Binding this site on the TerB family tellurite resistance protein from Marivirga sp. BKB1-2 means covering a largely helical surface where aromatic and aliphatic side chains lie among polar and charged ones. The starting design, a 78-residue minibinder, meets it with helices 1 and 3.

Target sequence: MAEVITHTKEFYESLASIFYSMVVVDNNVNKNEKLRIKALVDEHWSNDNKIKNSEEIIFNKLNQLFTGNYDKESAFFDFKRYFINHPEEFNDELKFQILKDVDSISMAFSRRNKSESILNSQLYFLLFKSHGLFDSDITN

Starting binder sequence: NDFKFLKDIAKRIFDTMMRVFGIDDGPLKKAFDKKLKEFDEVKDSDDDEDEKDAELEKILKELFDVLQELYNQVLRAA

Structure prediction before any mutation:
């Protein structure tokens, strides 16, 4: 039976946090980078039947983080904390979609620095180990 | 499929870490590339789907282990 999970505002804000953590955070994030993120969110995260304007929640949070120059590692840990505390909200399909989206965002930046490569590795380990394919090592 | 996607992401992360940390090719990169080749050979084989899935999962676990070792080396050097 397909699992039906009603996602909250906090769920979509956690997605914004992980997407934010994977872009270069400065005042010079160009319009093409913002448009790429917008297109990705519109394609993959819009039209949740239970929460109208889910994509708007993501965009509002992203704008808040960019405007405040929020620390990218803090944004990663905000997502990690939410993910660990709400495992029932993240089925395997959602984990794959998050990995696909982060990978797309990472490819949009042709050069990644050391800290971003570490965060990408940490996200991959976090979501990969929790994927049902490796049930013996899901935690940690 | 999902296994191929996980393999492709692992490769991008591995290669990126090698580049940004300035790590020269060596035994770890050779081991990783060997597992990538094994993955592709199994995926393209005519074997039974259940046998392919079991072997692809095994190879993915091995790729993950090699990636974890690179990550650990990077953290120890930092």

All structures and outcomes described here are computed rather than measured, with each predicted complex judged at its interface. Mutations are always in the binder, and residues numbered above 78 belong to the target.

Trial 1 combines R12D, F21S, E57N and Y71K, and ranks far lower than the starting design. The variant cannot be placed reliably on the target. It gives up the Arg12 salt bridge to target Asp103 and the aromatic packing of Phe21 and Tyr71, any of which could matter.

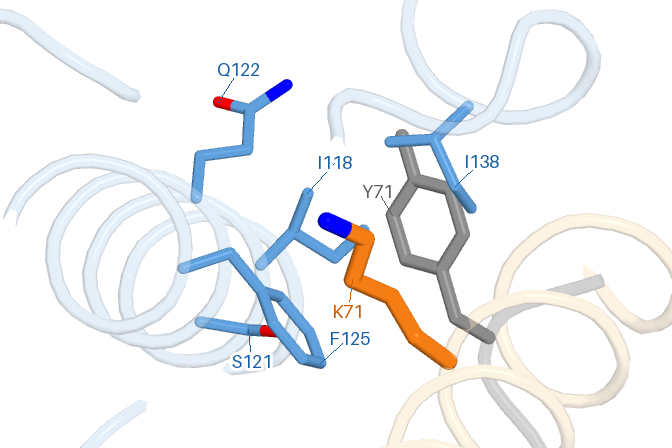
Y71K is shown with target Ile118, Ser121, Gln122 and Phe125, the old side chain in gray, the new one in orange and the target's residues in blue. Throughout, dashed lines are the polar contacts of just the one model drawn; only those that persist from model to model count as bonds in the text.

Trial 2, with F3L, R12L and V20P, is predicted to bind far worse. No dependable pose emerges. Leucine cannot replace the charge of Arg12 beside target Asp103, and proline may distort helix 1 where Val20 rests against target Lys114.

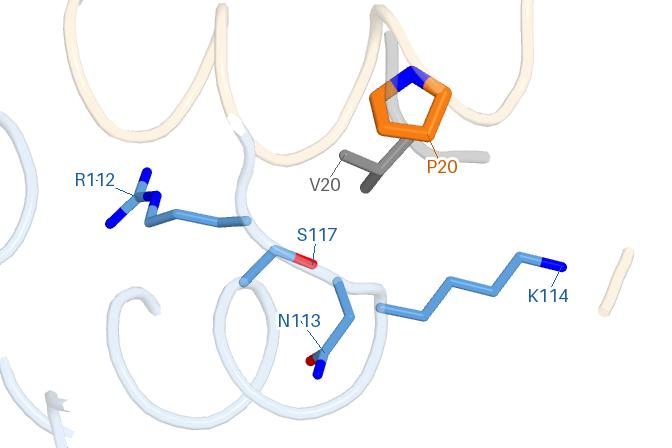
V20P, with the variant laid onto the earlier design's pose, appears beside target Arg112, Asn113, Lys114 and Ser117.

Trial 3 introduces D2N and E57K, and the modelled interaction gets stronger. Position 2 stays against target Phe96. In helix 3, where Glu57 touched target Leu133, Lys57 lies against Phe134 and forms a salt bridge with Asp137. That pairing plausibly helps, though its effect cannot be separated from that of D2N. Both mutations are carried forward.

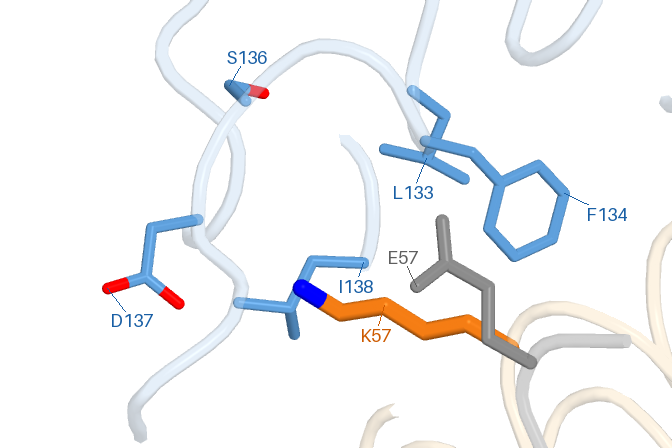
E57K is shown with target Leu133, Phe134 and Asp137.

In trial 4, N2P, F3L and V20L rank lower than the best design so far. Pro2 still touches target Phe96 and Leu3 reaches Phe134, while position 20 keeps Lys114 but loses Arg112. These small exchanges do not clearly explain the decline.

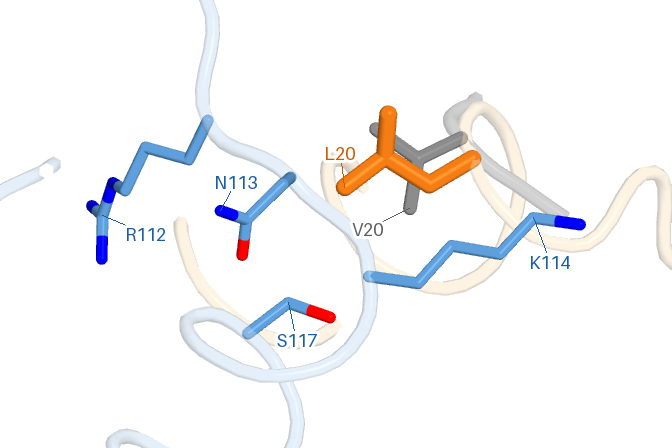
V20L appears beside target Arg112, Asn113, Lys114 and Ser117.

With V20P, F21I and L67E in trial 5, the modelled interaction gets much weaker. The binder's placement becomes uncertain. Leu67 had covered target Tyr124 and Phe125, probably poor surroundings for a carboxylate, and proline may again disturb helix 1.

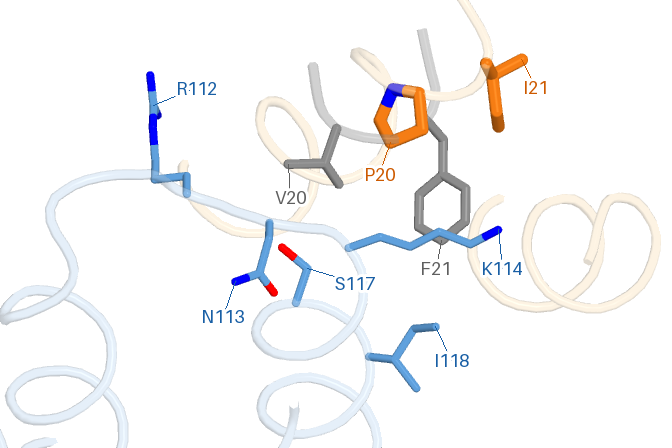
V20P and F21I are drawn with target Arg112, Lys114 and Ile118.

Trial 6 makes I9V, I13N and F64L, and is predicted to bind far better. Val9 keeps only target Leu99, Asn13 just grazes the Asn120, Ser121 and Tyr124 surface that Ile13 covered, and Leu64 keeps Tyr124 while trading Phe128 for Lys129. Binder Asp65 gains a salt bridge to Lys129. Smaller side chains may let the helices settle, and asparagine may suit its partly polar surroundings. All three mutations are kept.

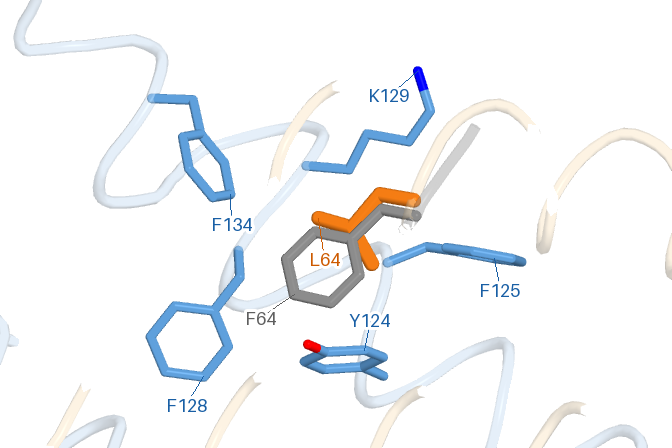
F64L is shown among target Tyr124, Phe125, Phe128, Lys129 and Phe134.

Trial 7, carrying N13D, T16D and V20L, ranks lower. Both aspartates form salt bridges with target Arg112, and Asp13 hydrogen bonds to Asn120 and Tyr124. However, binder Val9 and Ala10 lose their packing, and Leu6 its backbone hydrogen bond. The new polar contacts may not repay these losses and the cost of stripping water from two carboxylates.

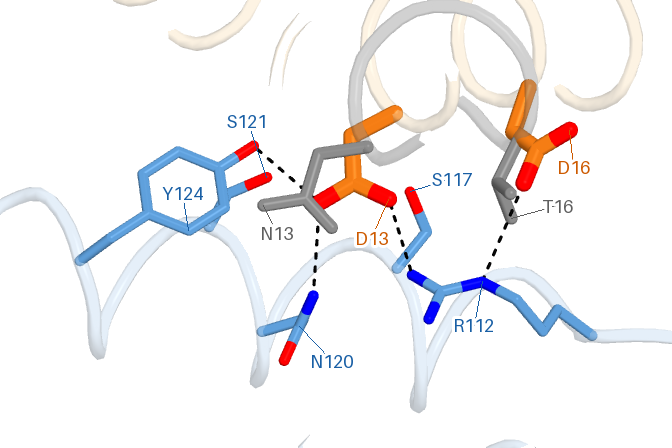
N13D and T16D appear with target Arg112, Asn120 and Tyr124.

In trial 8, V20Q, F21T and L60M weaken the modelled interaction. Gln20 adds a hydrogen bond to the backbone of target Lys114 and Met60 reaches Phe134, but Thr21 lacks the contact Phe21 made with Ile118. Losing that hydrophobic cover may outweigh the gains.

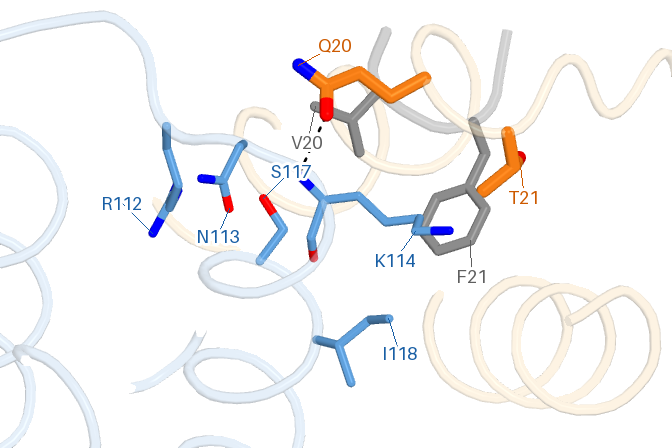
V20Q and F21T are shown with target Asn113, Lys114 and Ile118.

Trial 9 brings D8M, A10L, V20L and L75M, and ranks higher. Met75 settles against target Ile118, which Leu75 only brushed, and Leu10 offers Tyr124 a larger nonpolar surface than alanine. Met8 hardly reaches the target, and Leu20 has the same partners as valine. Fuller hydrophobic packing is a reasonable explanation, with no single mutation isolated. All four join the best design so far.

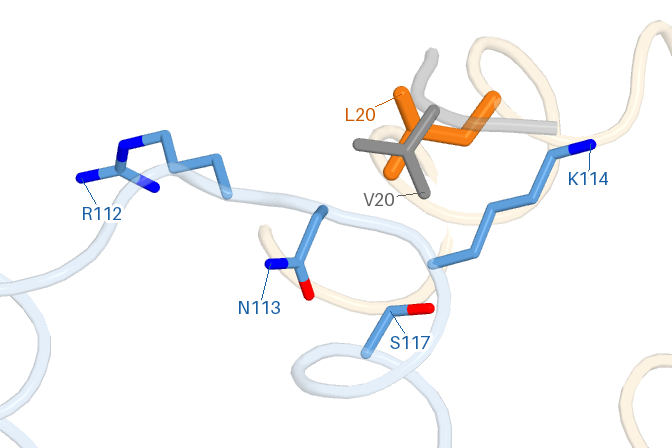
V20L is drawn with target Arg112, Asn113, Lys114 and Ser117.

Trial 10 pairs N2I with Y71L and is predicted to bind worse. Ile2 loses the hydrogen bonds Asn2 made with target Glu93 and Lys100. Leu71 retains Ile118 and Phe125 but gives up Ser121 and the hydrogen bond to Gln122. Purely nonpolar side chains seem insufficient at one or both positions.

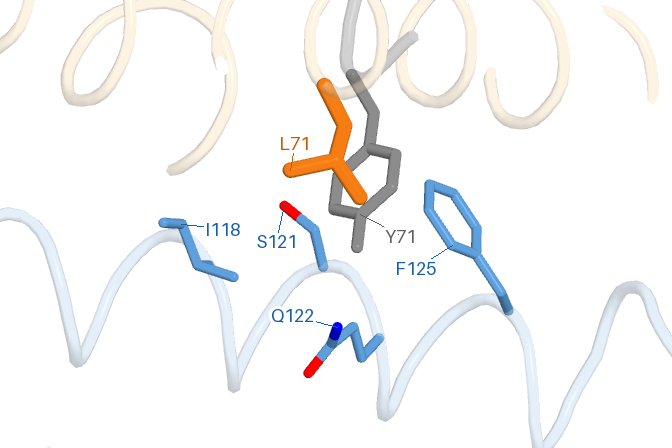
Y71L appears with target Ile118, Ser121, Gln122 and Phe125.

In trial 11, F5Y and M17G leave the ranking about the same, and neither is kept. Tyr5 preserves the packing of phenylalanine and adds a hydrogen bond to target Asp103, while position 17 remains peripheral. Binder Tyr71 switches its hydrogen bond from Gln122 to Ser117 and Asn13 loses one to Ser121, so gains and losses may cancel.

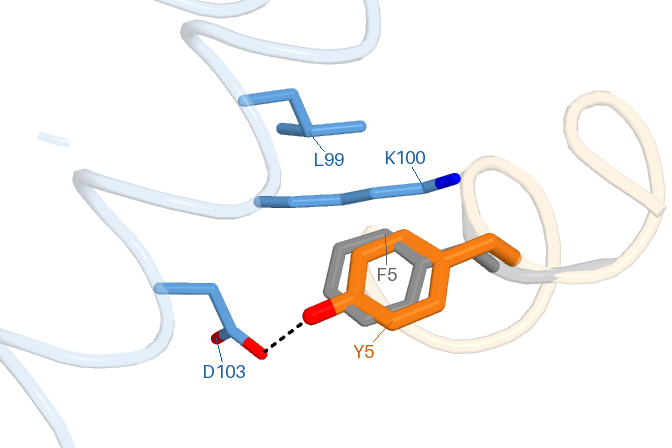
F5Y is shown with target Leu99, Lys100 and Asp103.

Trial 12, with N2Q, N13M and M17A, ranks far lower. In the best design so far, Asn13 hydrogen bonds to target Ser121 and the Ser117 backbone. Met13 makes neither bond, Gln2 loses those to Glu93 and Lys100, and Ala17 has no stable contact. The binder shifts, suggesting that these polar links help hold it in register.

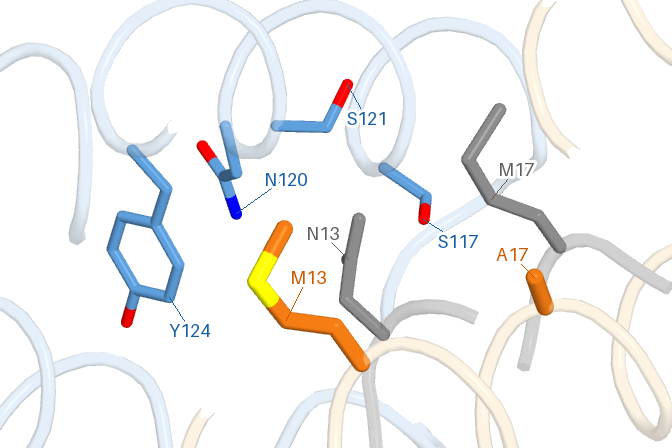
N13M and M17A are drawn with target Ser117, Asn120, Ser121 and Tyr124.

Trial 13 makes F5W, L20I, Y71I and M75Q, and the modelled interaction gets much weaker. Trp5 adds target Phe96, but binder Leu6 and Val9 leave Leu99, perhaps displaced by the larger ring. Ile71 loses Gln122 and Ile118, and Gln75 only skims Ile118, so packing thins along both helices.

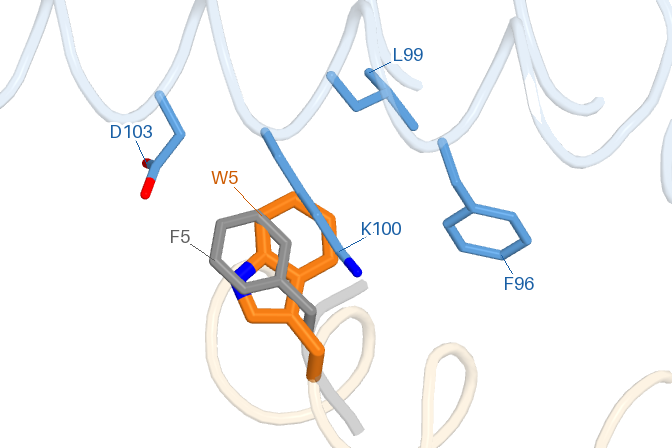
F5W appears among target Phe96, Leu99, Lys100 and Asp103.

With V9L, L10A, R12S and T16I, trial 14 is predicted to bind far worse. Ser12 hydrogen bonds to target Arg112 and Ile16 leans on it, but the salt bridge to Asp103 disappears, Leu9 also loses Asp103, and Ala10 scarcely meets Tyr124. The lost contacts are probably worth more than the new ones.

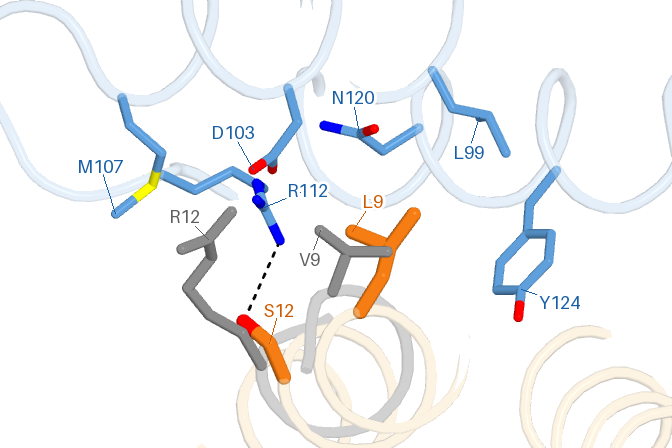
V9L and R12S are shown with target Leu99, Asp103, Arg112 and Tyr124.

Trial 15 introduces F3L, M17L and G26I, with essentially no change in rank, and none is retained. Leu3 loosens the contacts with target Phe96 and Phe134, Leu17 meets Ser117 more fully, and loop residue 26 stays off the interface. These positions appear fairly tolerant.

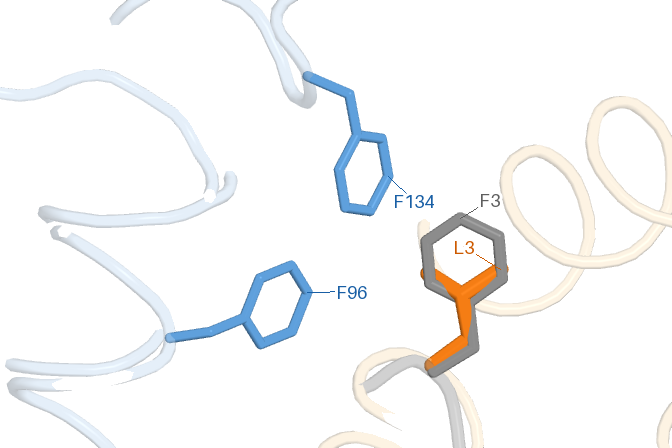
F3L is drawn with target Phe96 and Phe134.

In trial 16, N2R, L6P, K57R and K61E rank lower. Both arginines form salt bridges with target Asp92, and Glu61 meets Phe134 in place of Leu133. Yet the Asn2 hydrogen bonds vanish, and Pro6 loses the contact with Phe128 and may strain helix 1.

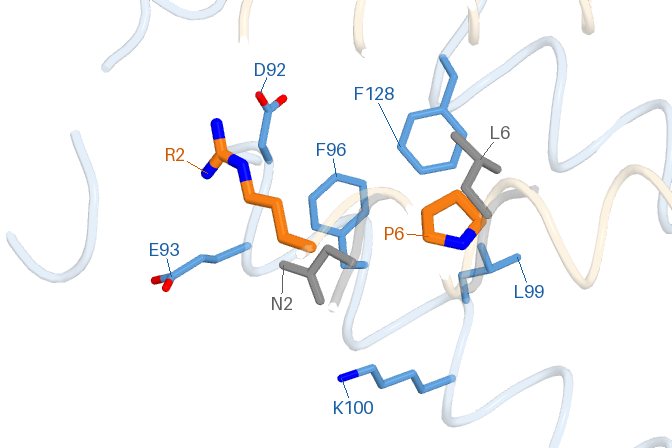
L6P and N2R appear with target Asp92, Glu93, Phe96, Leu99 and Phe128.

Trial 17 combines N2W, F5K, L64W and Q68D, and ranks far lower. With no trustworthy pose, the cause is uncertain. Lysine puts a charge where Phe5 covered target Leu99, and tryptophan may be too bulky for the space Leu64 fills among Tyr124, Phe125 and Phe128.

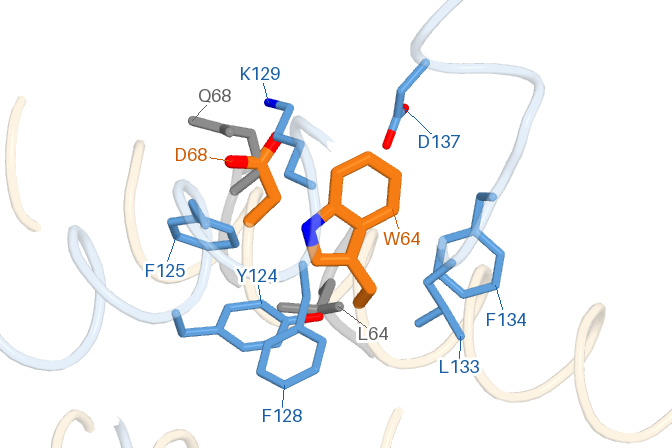
L64W and Q68D are shown with target Tyr124, Phe125, Phe128 and Lys129.

Trial 18, with L20V and D65R, is predicted to bind about equally well and is not carried forward. Val20 touches target Asn113 and Lys114 just as leucine does. Arg65 gives up the salt bridge to Lys129, which suggests that this pair contributes little.

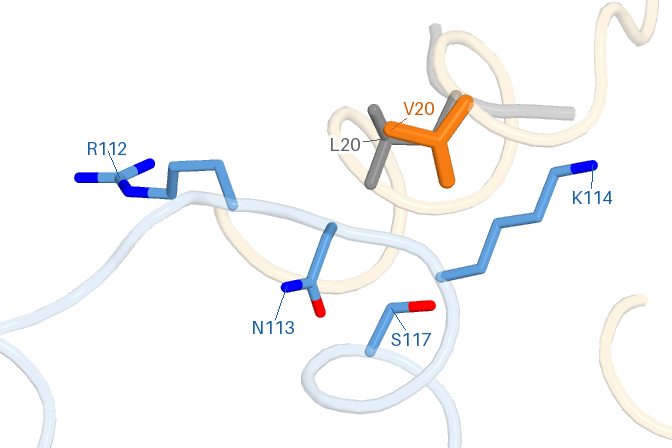
L20V is drawn beside target Arg112, Asn113, Lys114 and Ser117.

In trial 19, R12K, N13Q and L20M leave the modelled interaction about as strong, and the best design so far stands. Lys12 keeps the salt bridge to target Asp103, Gln13 still hydrogen bonds to Ser117 and Ser121, and Met20 adds Arg112 to its contacts with Asn113 and Lys114. Conserving the chemistry appears to be enough here.

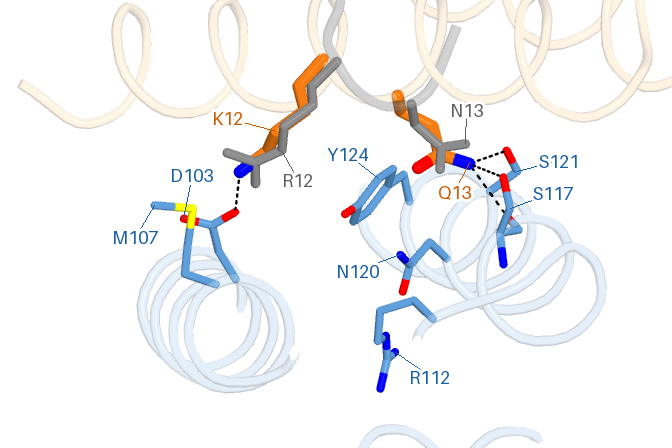
N13Q and R12K appear with target Asp103, Ser117, Ser121 and Tyr124.

The best design overall comes from trial 9. It carries D2N, D8M, I9V, A10L, I13N, V20L, E57K, F64L and L75M, ranks far higher than the start, and has a confidently predicted interface.

Final binder sequence: NNFKFLKMVLKRNFDTMMRLFGIDDGPLKKAFDKKLKEFDEVKDSDDDEDEKDAELKKILKELLDVLQELYNQVMRAA

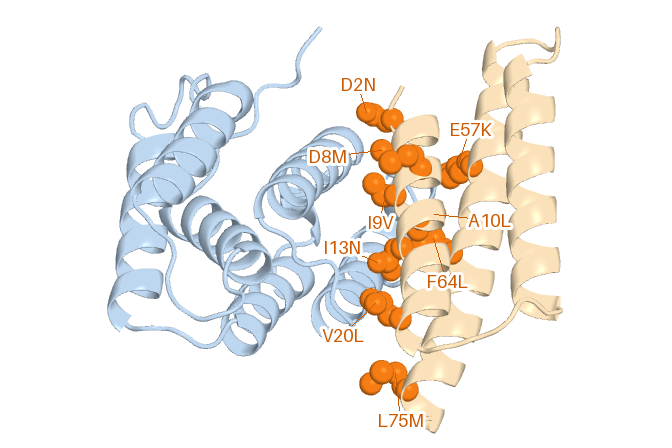
The whole final complex is shown with the target in pale blue, the binder in pale orange and the side chains that differ from the start as orange spheres.

The predictions favor a closely fitted hydrophobic face held by a few polar links, although mutations always come in groups and individual roles remain inferences. On binder helix 1, they favor phenylalanine or tyrosine at position 5 and aliphatic Leu6, Val9 and Leu10, together covering target Phe96, Leu99, Tyr124 and Phe128. On helix 3, Leu64 and Leu67 meet the target's aromatic cluster around Phe125, while Met75 joins Phe21 of helix 1 over Ile118. Tyr71 supplies both ring packing and a hydrogen bond to Gln122.

The favored polar residues are Asn2 near target Glu93 and Lys100, a positive charge at position 12 facing Asp103, and an amide at position 13 beside Ser117 and Ser121, with Lys57 lying against Phe134. Positions 3, 17, 26 and 65 allow some variation, and position 20 accepts valine, leucine or methionine. The predictions disfavor variants with proline in helix 1, charges at packing positions 5, 67 or 71, tryptophan at 5 or 64, or no aromatic ring at 21 or 71, as well as those that gain salt bridges at the expense of existing packing and hydrogen bonds.